# Reading the interface of a CusF minibinder

The target was the copper binding protein CusF from Fulvimarina manganoxydans, and the binder was an 89-residue miniprotein. All structures and binding effects here were computational predictions, with no experimental measurements behind them.

Target sequence: MTRRFTGRRAVLLALALLVGGAGSSSAQTRDASAAASIAVSPRDDGLTLIGKAHALTNAEGQARMIVTKTGLSGRVSTTQGGEFALAAGESADVATVGLSTSPGDRLTVDLTLTSGERVLSTSRLTIDE

Starting binder: MPERRFLADKDVSNELVVIDEDGYERLRLERDPETGGKELYRAAAKFDPDEALAALEIFREALEANGLDTPEVRRKVEEARRRIEAERQ

Folding the sequences together gives this model.
């Protein structure tokens, strides 16, 4: 009885799986970068406050500026905002607030730029009248 | 009111923060009232030097427009610029 085995060498290749993540989509903002700034202008009885967004890379999102005034007559707070869609190097005004001030007032201005859930930049300005 | 710096006689602080995709401060720029030589510029994390220079220029322009740029502030902005430029090397 003759047995013949046609043996094949089984070469076990250790496959290193390189997973290339191409998870980019048009809705993603992971590379977005921006800077917030606050401009102040005088007015007859107070200040005009302008929130600005400056795109460091292409950036889209929302701006929210919160102005709080505290003085002898109490505390006043107002919120303004807007949307922005800017190419790298572009800037836009995204909020404008005018308010009256008196000596002794403290002003706090907080500007936040967001894209989706991500905070891109904040700016704060405080002024003791 | 043309050339007057209308905030010059007030206590004013100003800050600008750029935040990375993980939520950490990428760059922090601060100006406090001159009472004890507060730091104007602090690098909080590694940052793209070109973005850092752009943010610094935005901050410098905001200080100038608001009348907050004293000679000492201008010098500290220049020091910050040179530190960032050195990181590009």
């Amino acid at each position: 009885m003759t047995r013949r085995f046609t043996g094949r060498r089984a070469v076990l290749l250790a496959l290193a799986l390189l997973v290339g993540g191409a998870g980019s989509s048009s809705a993603q903002t992971r590379d977005a970068s921006a800077a917030a700034s606050i401009a102040v202008s005088p007015r007859d009885d107070g200040l005009t406050l302008i929130g600005k967004a400056h795109a460091l890379t292409n950036a889209e999102g929302q701006a929210r500026m919160i102005v709080t005034k505290t003085g002898l007559s109490g505390r006043v707070s107002t919120t303004q905002g807007g949307e922005f869609a800017l190419a790298a190097g572009e800037s836009a005004d995204v909020a404008t607030v005018g308010l009256s001030t008196s000596p002794g007032d403290r002003l706090t201005v907080d500007l936040t730029l967001t894209s989706g859930e991500r905070v891109l930049s904040t700016s704060r300005l405080t002024i003791d009248e | 009111m043309p050339e007057r710096r209308f905030l010059a006689d007030k206590d004013v602080s100003n800050e600008l923060v750029v935040i990375d995709e993980d939520g950490y401060e990428r760059l922090r720029l601060e100006r406090d009232p001159e009472t004890g030589g507060k730091e104007l510029y602090r690098a909080a994390a590694k940052f793209d030097p070109d973005e850092a220079l752009a943010a610094l220029e935005i901050f410098r322009e905001a200080l100038e427009a608001n009348g907050l740029d004293t000679p000492e502030v201008r010098r500290k902005v220049e020091e910050a610029r040179r530190r960032i430029e050195a990181e590009r090397q």

The binder's first strand, D11 to I19, ran antiparallel to the target's strand from D128 back to L120, joined by backbone hydrogen bonds. In the preceding loop, binder F6 and L7 rested on target V40, and K10 formed a salt bridge with target E129. From the binder's helix, I58 touched target H54, and N66 hydrogen-bonded to the backbone of target I38 and V40.

Each design below mutated the parent, meaning the best binder up to that point.

## Design 1

With S to N at position 13 and E to D at position 15, the predicted complex was far weaker. These strand residues had paired with target T126 and R124, and no reliable pose remained. Asparagine and aspartate both favor strands poorly, which may have loosened the pairing.

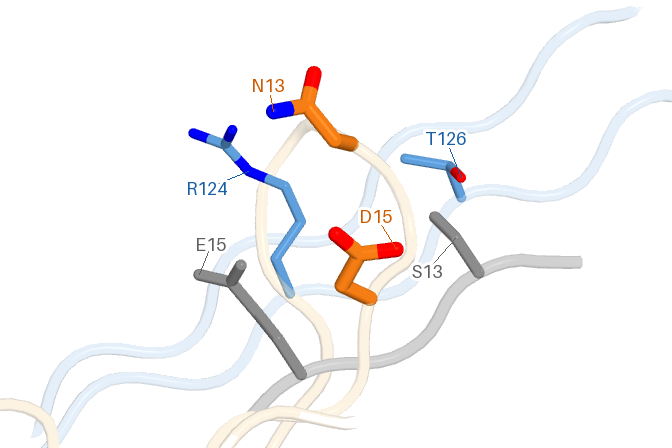
Positions 13 (S to N) and 15 (E to D) near target R124 and T126 on the parent's pose, with old side chains gray, new ones orange and the target blue. Here and below, any dashes link polar atoms that lie close in one sampled model; only those that persist from model to model count as bonds in the text.

## Design 2

Introducing K to V at position 10, D to V at 11, V to W at 12 and N to K at 66 severely impaired predicted binding. The model could not place the binder with confidence. Valine could not keep the salt bridge to target E129, and tryptophan may have been too bulky beside target I127.

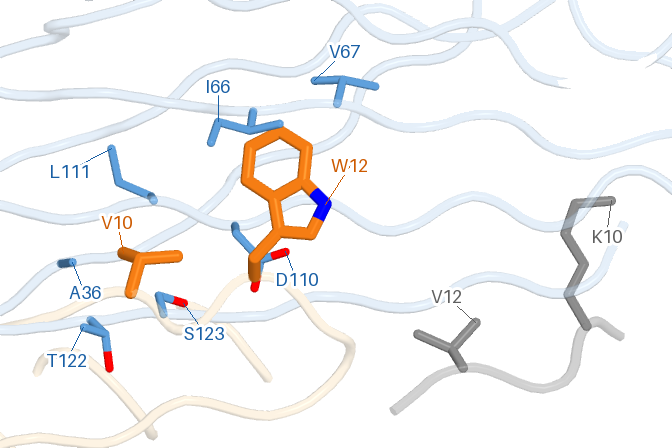
V to W at 12 and K to V at 10 on the parent's pose, with target residues including A36, T122 and S123.

## Design 3

Against the parent, F to M at position 6, S to P at 13, E to I at 21 and I to M at 58 gave a much worse prediction. No dependable pose emerged. Proline lacks an amide hydrogen and may have disrupted pairing with target T126, although the other mutations could have contributed.

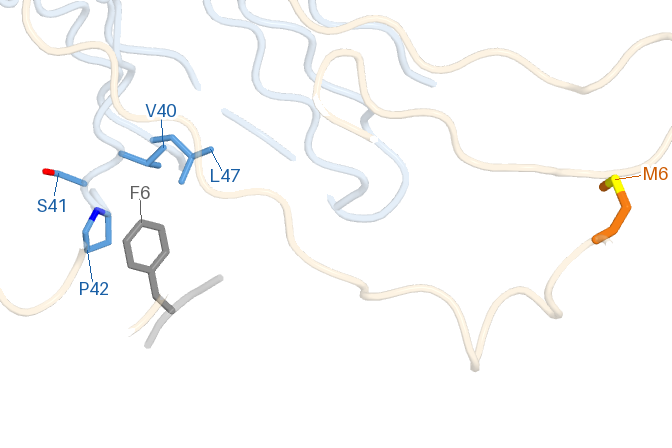
F to M at 6 on the parent's pose, beside target V40, S41, P42 and L47.

## Design 4

When K to N at position 10 and V to N at 12 were introduced, the modelled complex was much weaker. Its pose was uncertain. Both original residues had lain against target I127, and short, neutral asparagines probably replaced neither that greasy contact nor the lysine's attraction to target E129.

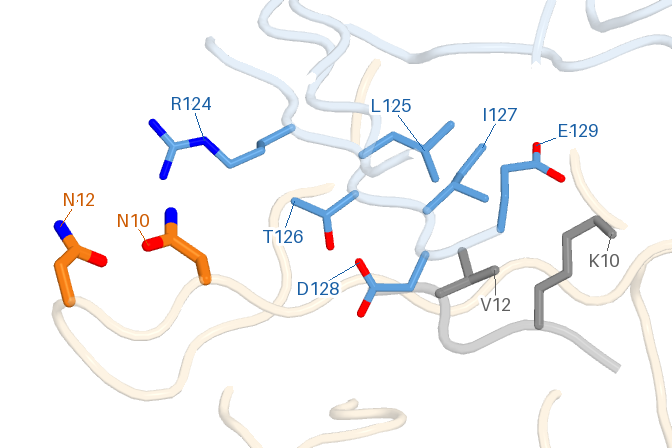
K to N at 10 and V to N at 12 on the parent's pose, along target R124 to E129.

## Design 5

Together, L to I at position 16, R to M at 26, I to M at 58 and N to F at 66 greatly reduced predicted binding. No convincing pose was found. Binder R26 had hydrogen-bonded to target S33, and N66 to the target backbone. Their nonpolar replacements could not supply such side-chain bonds, which may have mattered.

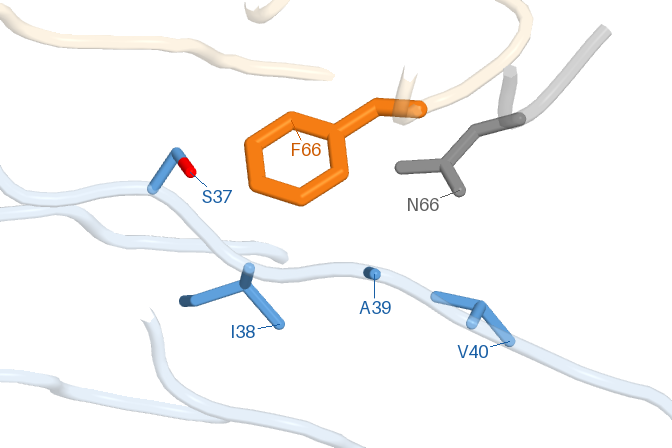
N to F at 66 on the parent's pose, beside target S37 to V40.

## Design 6

The design with V to P at position 17 and I to Q at 19 was predicted to bind far worse than its parent. These residues had paired with target T122 and L120. In a different pose, both only grazed target S26, with Q19 also near target L12. Proline plausibly broke the run of backbone bonds.

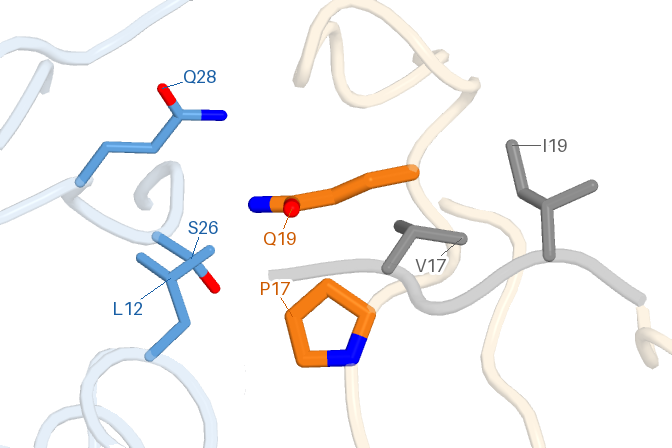
I to Q at 19 and V to P at 17, with the old binder overlaid on the new pose near target L12, S26 and Q28.

## Design 7

With E to K at position 15 and L to I at 16, the computed complex was far weaker. The binder had no well-defined placement. Lysine put a positive charge where glutamate had lain against target R124, and isoleucine's branching may have fitted poorly over target A35 and A36.

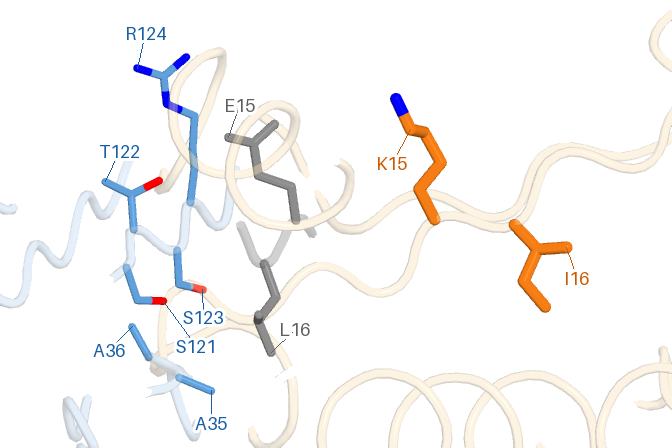
L to I at 16 and E to K at 15 on the parent's pose, near target A35, A36 and R124.

## Design 8

Introducing I to P at position 19 and I to V at 58 sharply impaired predicted binding. No trustworthy pose remained. Proline probably disturbed the backbone pairing with target L120, so the pair revealed little about shortening the helix side chain beside target H54.

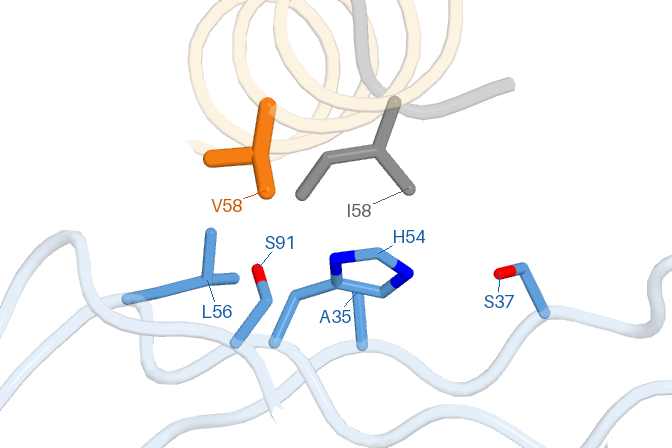
I to V at 58 on the parent's pose, near target A35, H54 and L56.

## Design 9

Relative to the parent, S to Q at position 13 and R to T at 26 were predicted to be much worse. Binder Q13 kept the backbone bond to target T126, but position 26 lost its bond to target S33. The pose shifted, and binder D11 stopped packing against target D128. These modest losses did not readily explain so large a drop.

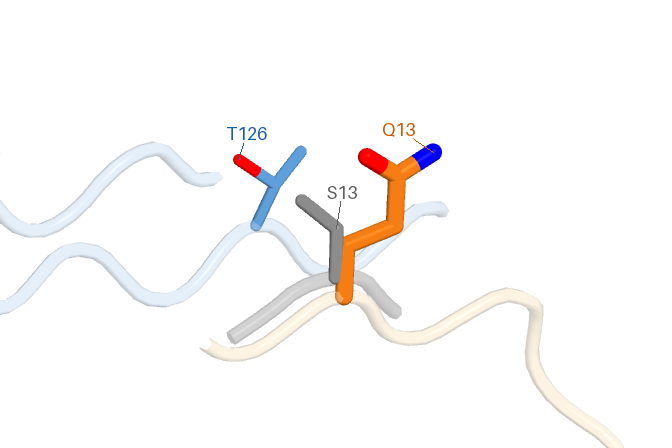
S to Q at 13 beside target T126, with the old binder overlaid on the new pose.

## Design 10

When N to L at position 14 and I to V at 58 were introduced, the predicted complex was tighter. Binder L14 lay against target L125, as asparagine had, but offered a better hydrophobic match. Binder V58 touched target A35 as well as H54. These changes apparently outweighed losing binder R26's bond to target S33 and binder N66's packing on target V40. This design became the parent.

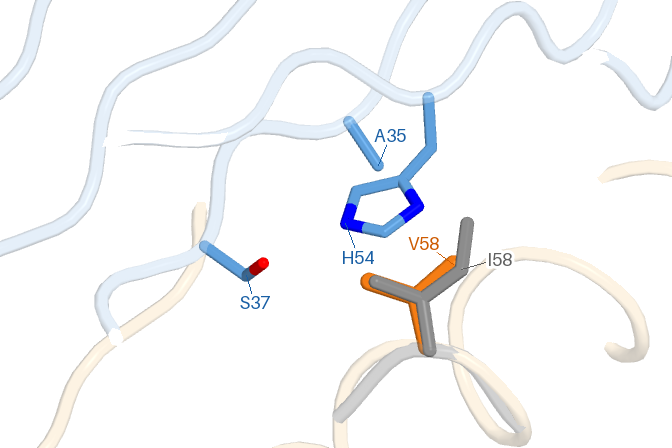
I to V at 58 near target A35, S37 and H54, with the old binder overlaid on the new pose.

## Design 11

Combining K to V at position 10, L to V at 16, E to M at 21 and N to D at 66 badly impaired predicted binding. The pose became unreliable. Position 10 again gave up its charge beside target E129, and aspartate could not donate hydrogen bonds to the target backbone as asparagine could. Either might have contributed.

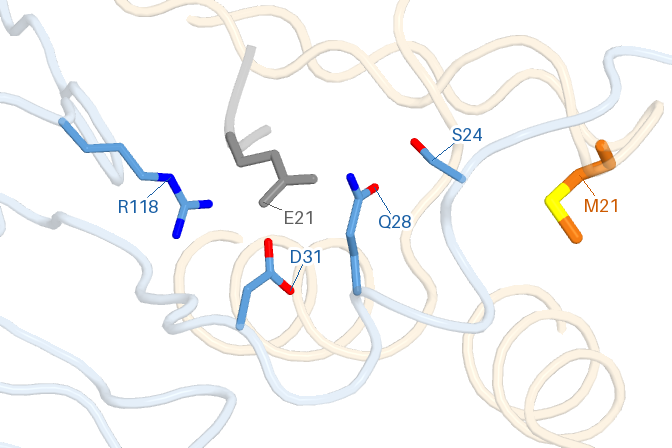
E to M at 21 on the parent's pose, near target D31 and R118.

## Design 12

A design carrying I to R at position 19, E to D at 21, R to E at 26 and R to I at 42 was predicted to match the parent. The pose shifted, but binder R19 kept the backbone bond to target L120. Binder D21 remained near the like-charged target D31, position 26 lost a salt bridge to it, and position 42 made no lasting target contact. The parent was retained.

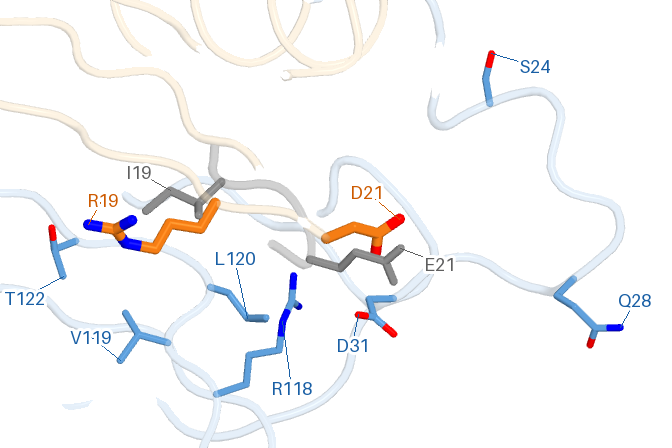
E to D at 21 and I to R at 19, near target D31, R118, V119 and L120.

## Design 13

With L to N at position 14 and A to L at 43, the modelled complex was far weaker. No reliable pose survived. The reversion removed leucine from beside target L125, but the starting binder had docked with asparagine there. The bulkier residue at 43, a position without steady target contact, may therefore have disturbed the binder's own fold.

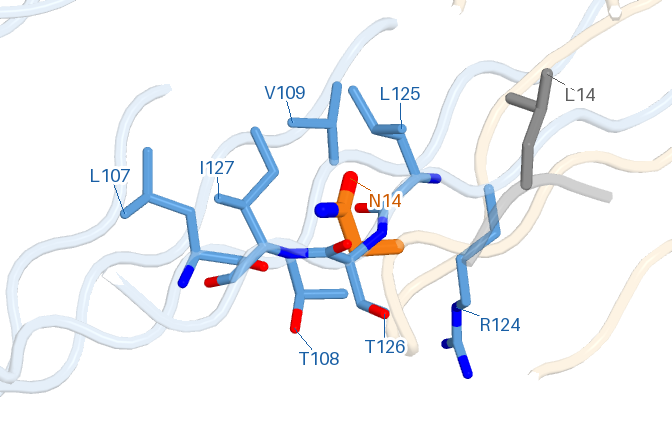
L to N at 14 on the parent's pose, near target V109, L125 and I127.

## Design 14

Introducing R to N at position 4, F to V at 6, D to K at 11 and I to R at 19 improved predicted binding. Binder N4 gained a hydrogen bond to the backbone of target V40, while the smaller V6 still touched target V40 and P42. Binder K11 kept its pairing with target D128 and removed a clash of negative charges. Binder R19 added a backbone hydrogen bond to target R118. No single mutation could be credited, and all four passed into the new parent.

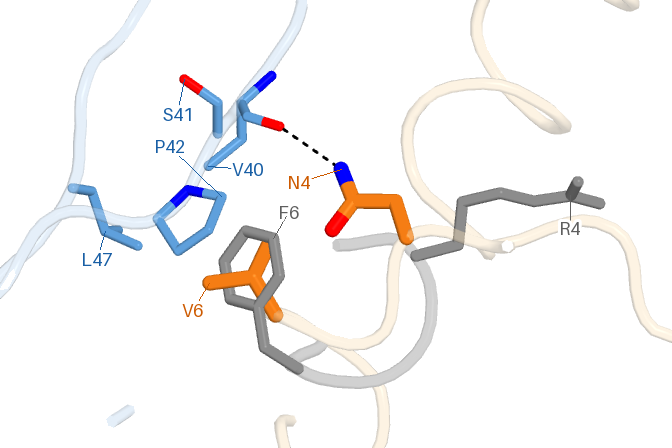
F to V at 6 and R to N at 4, beside target V40, S41, P42 and L47.

## Design 15

Compared with this parent, E to L at position 51 and A to E at 65 gave about the same predicted binding. Binder L51 settled against target L56 and T57, which glutamate had only brushed. Binder E65 newly touched target A39 and formed a salt bridge with target K52. Binder R19 lost its bond to target R118, perhaps offsetting the gains, and the parent stayed.

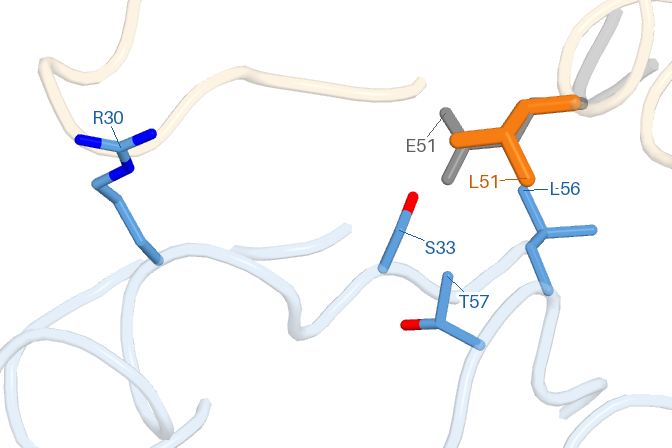
E to L at 51, near target R30, S33, L56 and T57.

## Design 16

With L to Q at position 16, D to R at 48, A to S at 55 and N to H at 66, the predicted complex was essentially no different. Binder Q16 only skimmed target A35 and A36, and positions 48 and 55 made marginal contact. Binder H66 kept a hydrogen bond to target V40 and added packing there, possibly compensating for contacts lost at binder positions 7, 12 and 13. The parent was kept.

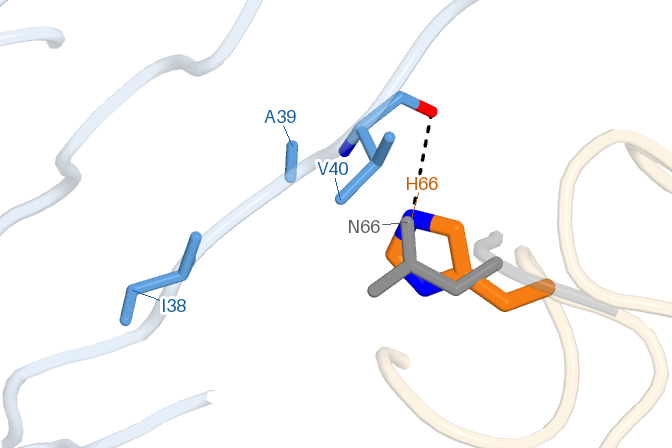
N to H at 66, beside target I38, A39 and V40.

## Design 17

Introducing L to M at position 7, K to M at 11, E to P at 15 and E to R at 21 greatly impaired predicted binding. Binder P15 kept its backbone bonds despite being proline, M7 reached target L47, and R21 gained a salt bridge to target D31, though beside the positive target R118. However, pairing with target D128 slipped from binder position 11 to 10, and binder N4 and V6 let go of the target, plausibly the costlier changes.

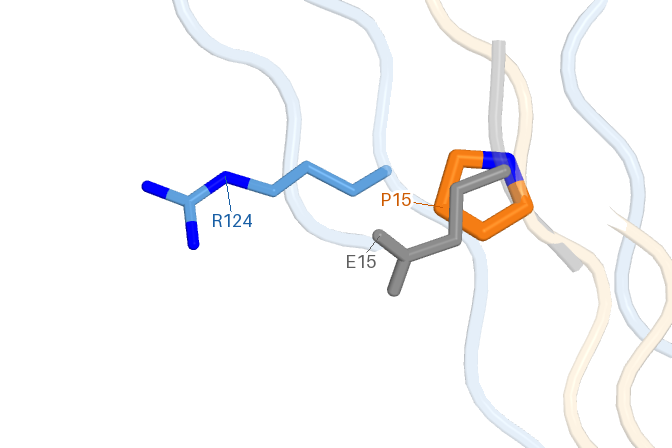
E to P at 15, beside target R124.

## Design 18

Against the parent, L to M at position 7, K to I at 10, R to K at 19 and N to Q at 66 gave worse predicted binding. Binder I10 lost the salt bridge to target E129, K19 the bond to target R118, and Q66 the bond to target V40. Binder N4, V6 and M7 also came away from the target, suggesting that the loop's grip mattered.

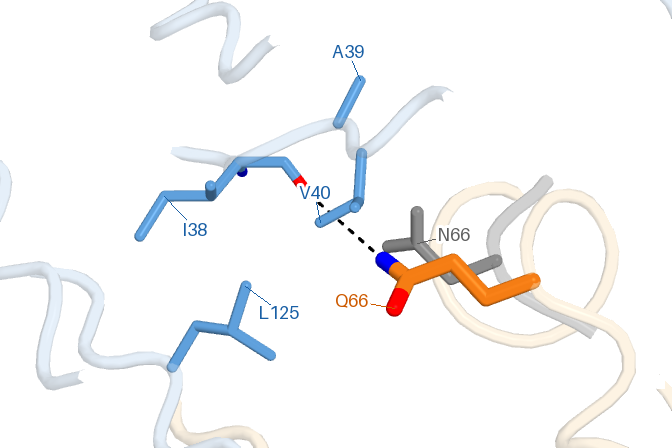
N to Q at 66, near target I38, A39, V40 and L125.

## What this target wants from a binder

Design 14, which included the mutations of design 10, was the best overall and was predicted to bind far better than the start, with a confidently modelled interface.

Final binder: MPENRVLADKKVSLELVVRDEDGYERLRLERDPETGGKELYRAAAKFDPDEALAALEVFREALEANGLDTPEVRRKVEEARRRIEAERQ

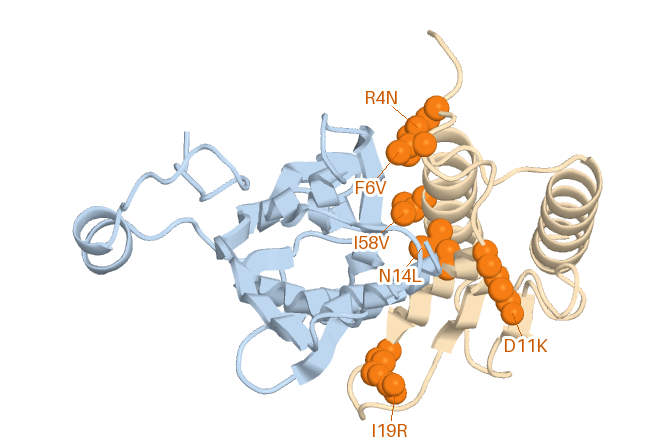
The final complex, with the target pale blue, the binder pale orange and side chains that differ from the start as orange spheres.

The predictions favored an unbroken binder strand at positions 11 to 19, paired with target D128 to R118. Hydrophobic side chains suited it at V12 against target I127, L14 against L125 and V18 against A35 and L56. Position 16 also accepted glutamine, and position 19 accepted arginine. Lysines at 10 and 11 complemented the target's acidic D128 and E129.

Beside the strand, the predictions favored binder N4, V6 and L7 gathered around target V40, a compact valine at 58 against target A35 and H54, and a hydrogen-bond donor such as asparagine or histidine at 66.

They argued against proline in the pairing strand, removing the lysine at 10 and loosening the loop around target V40. Because mutations always came in groups, these preferences remained inferences about individual positions.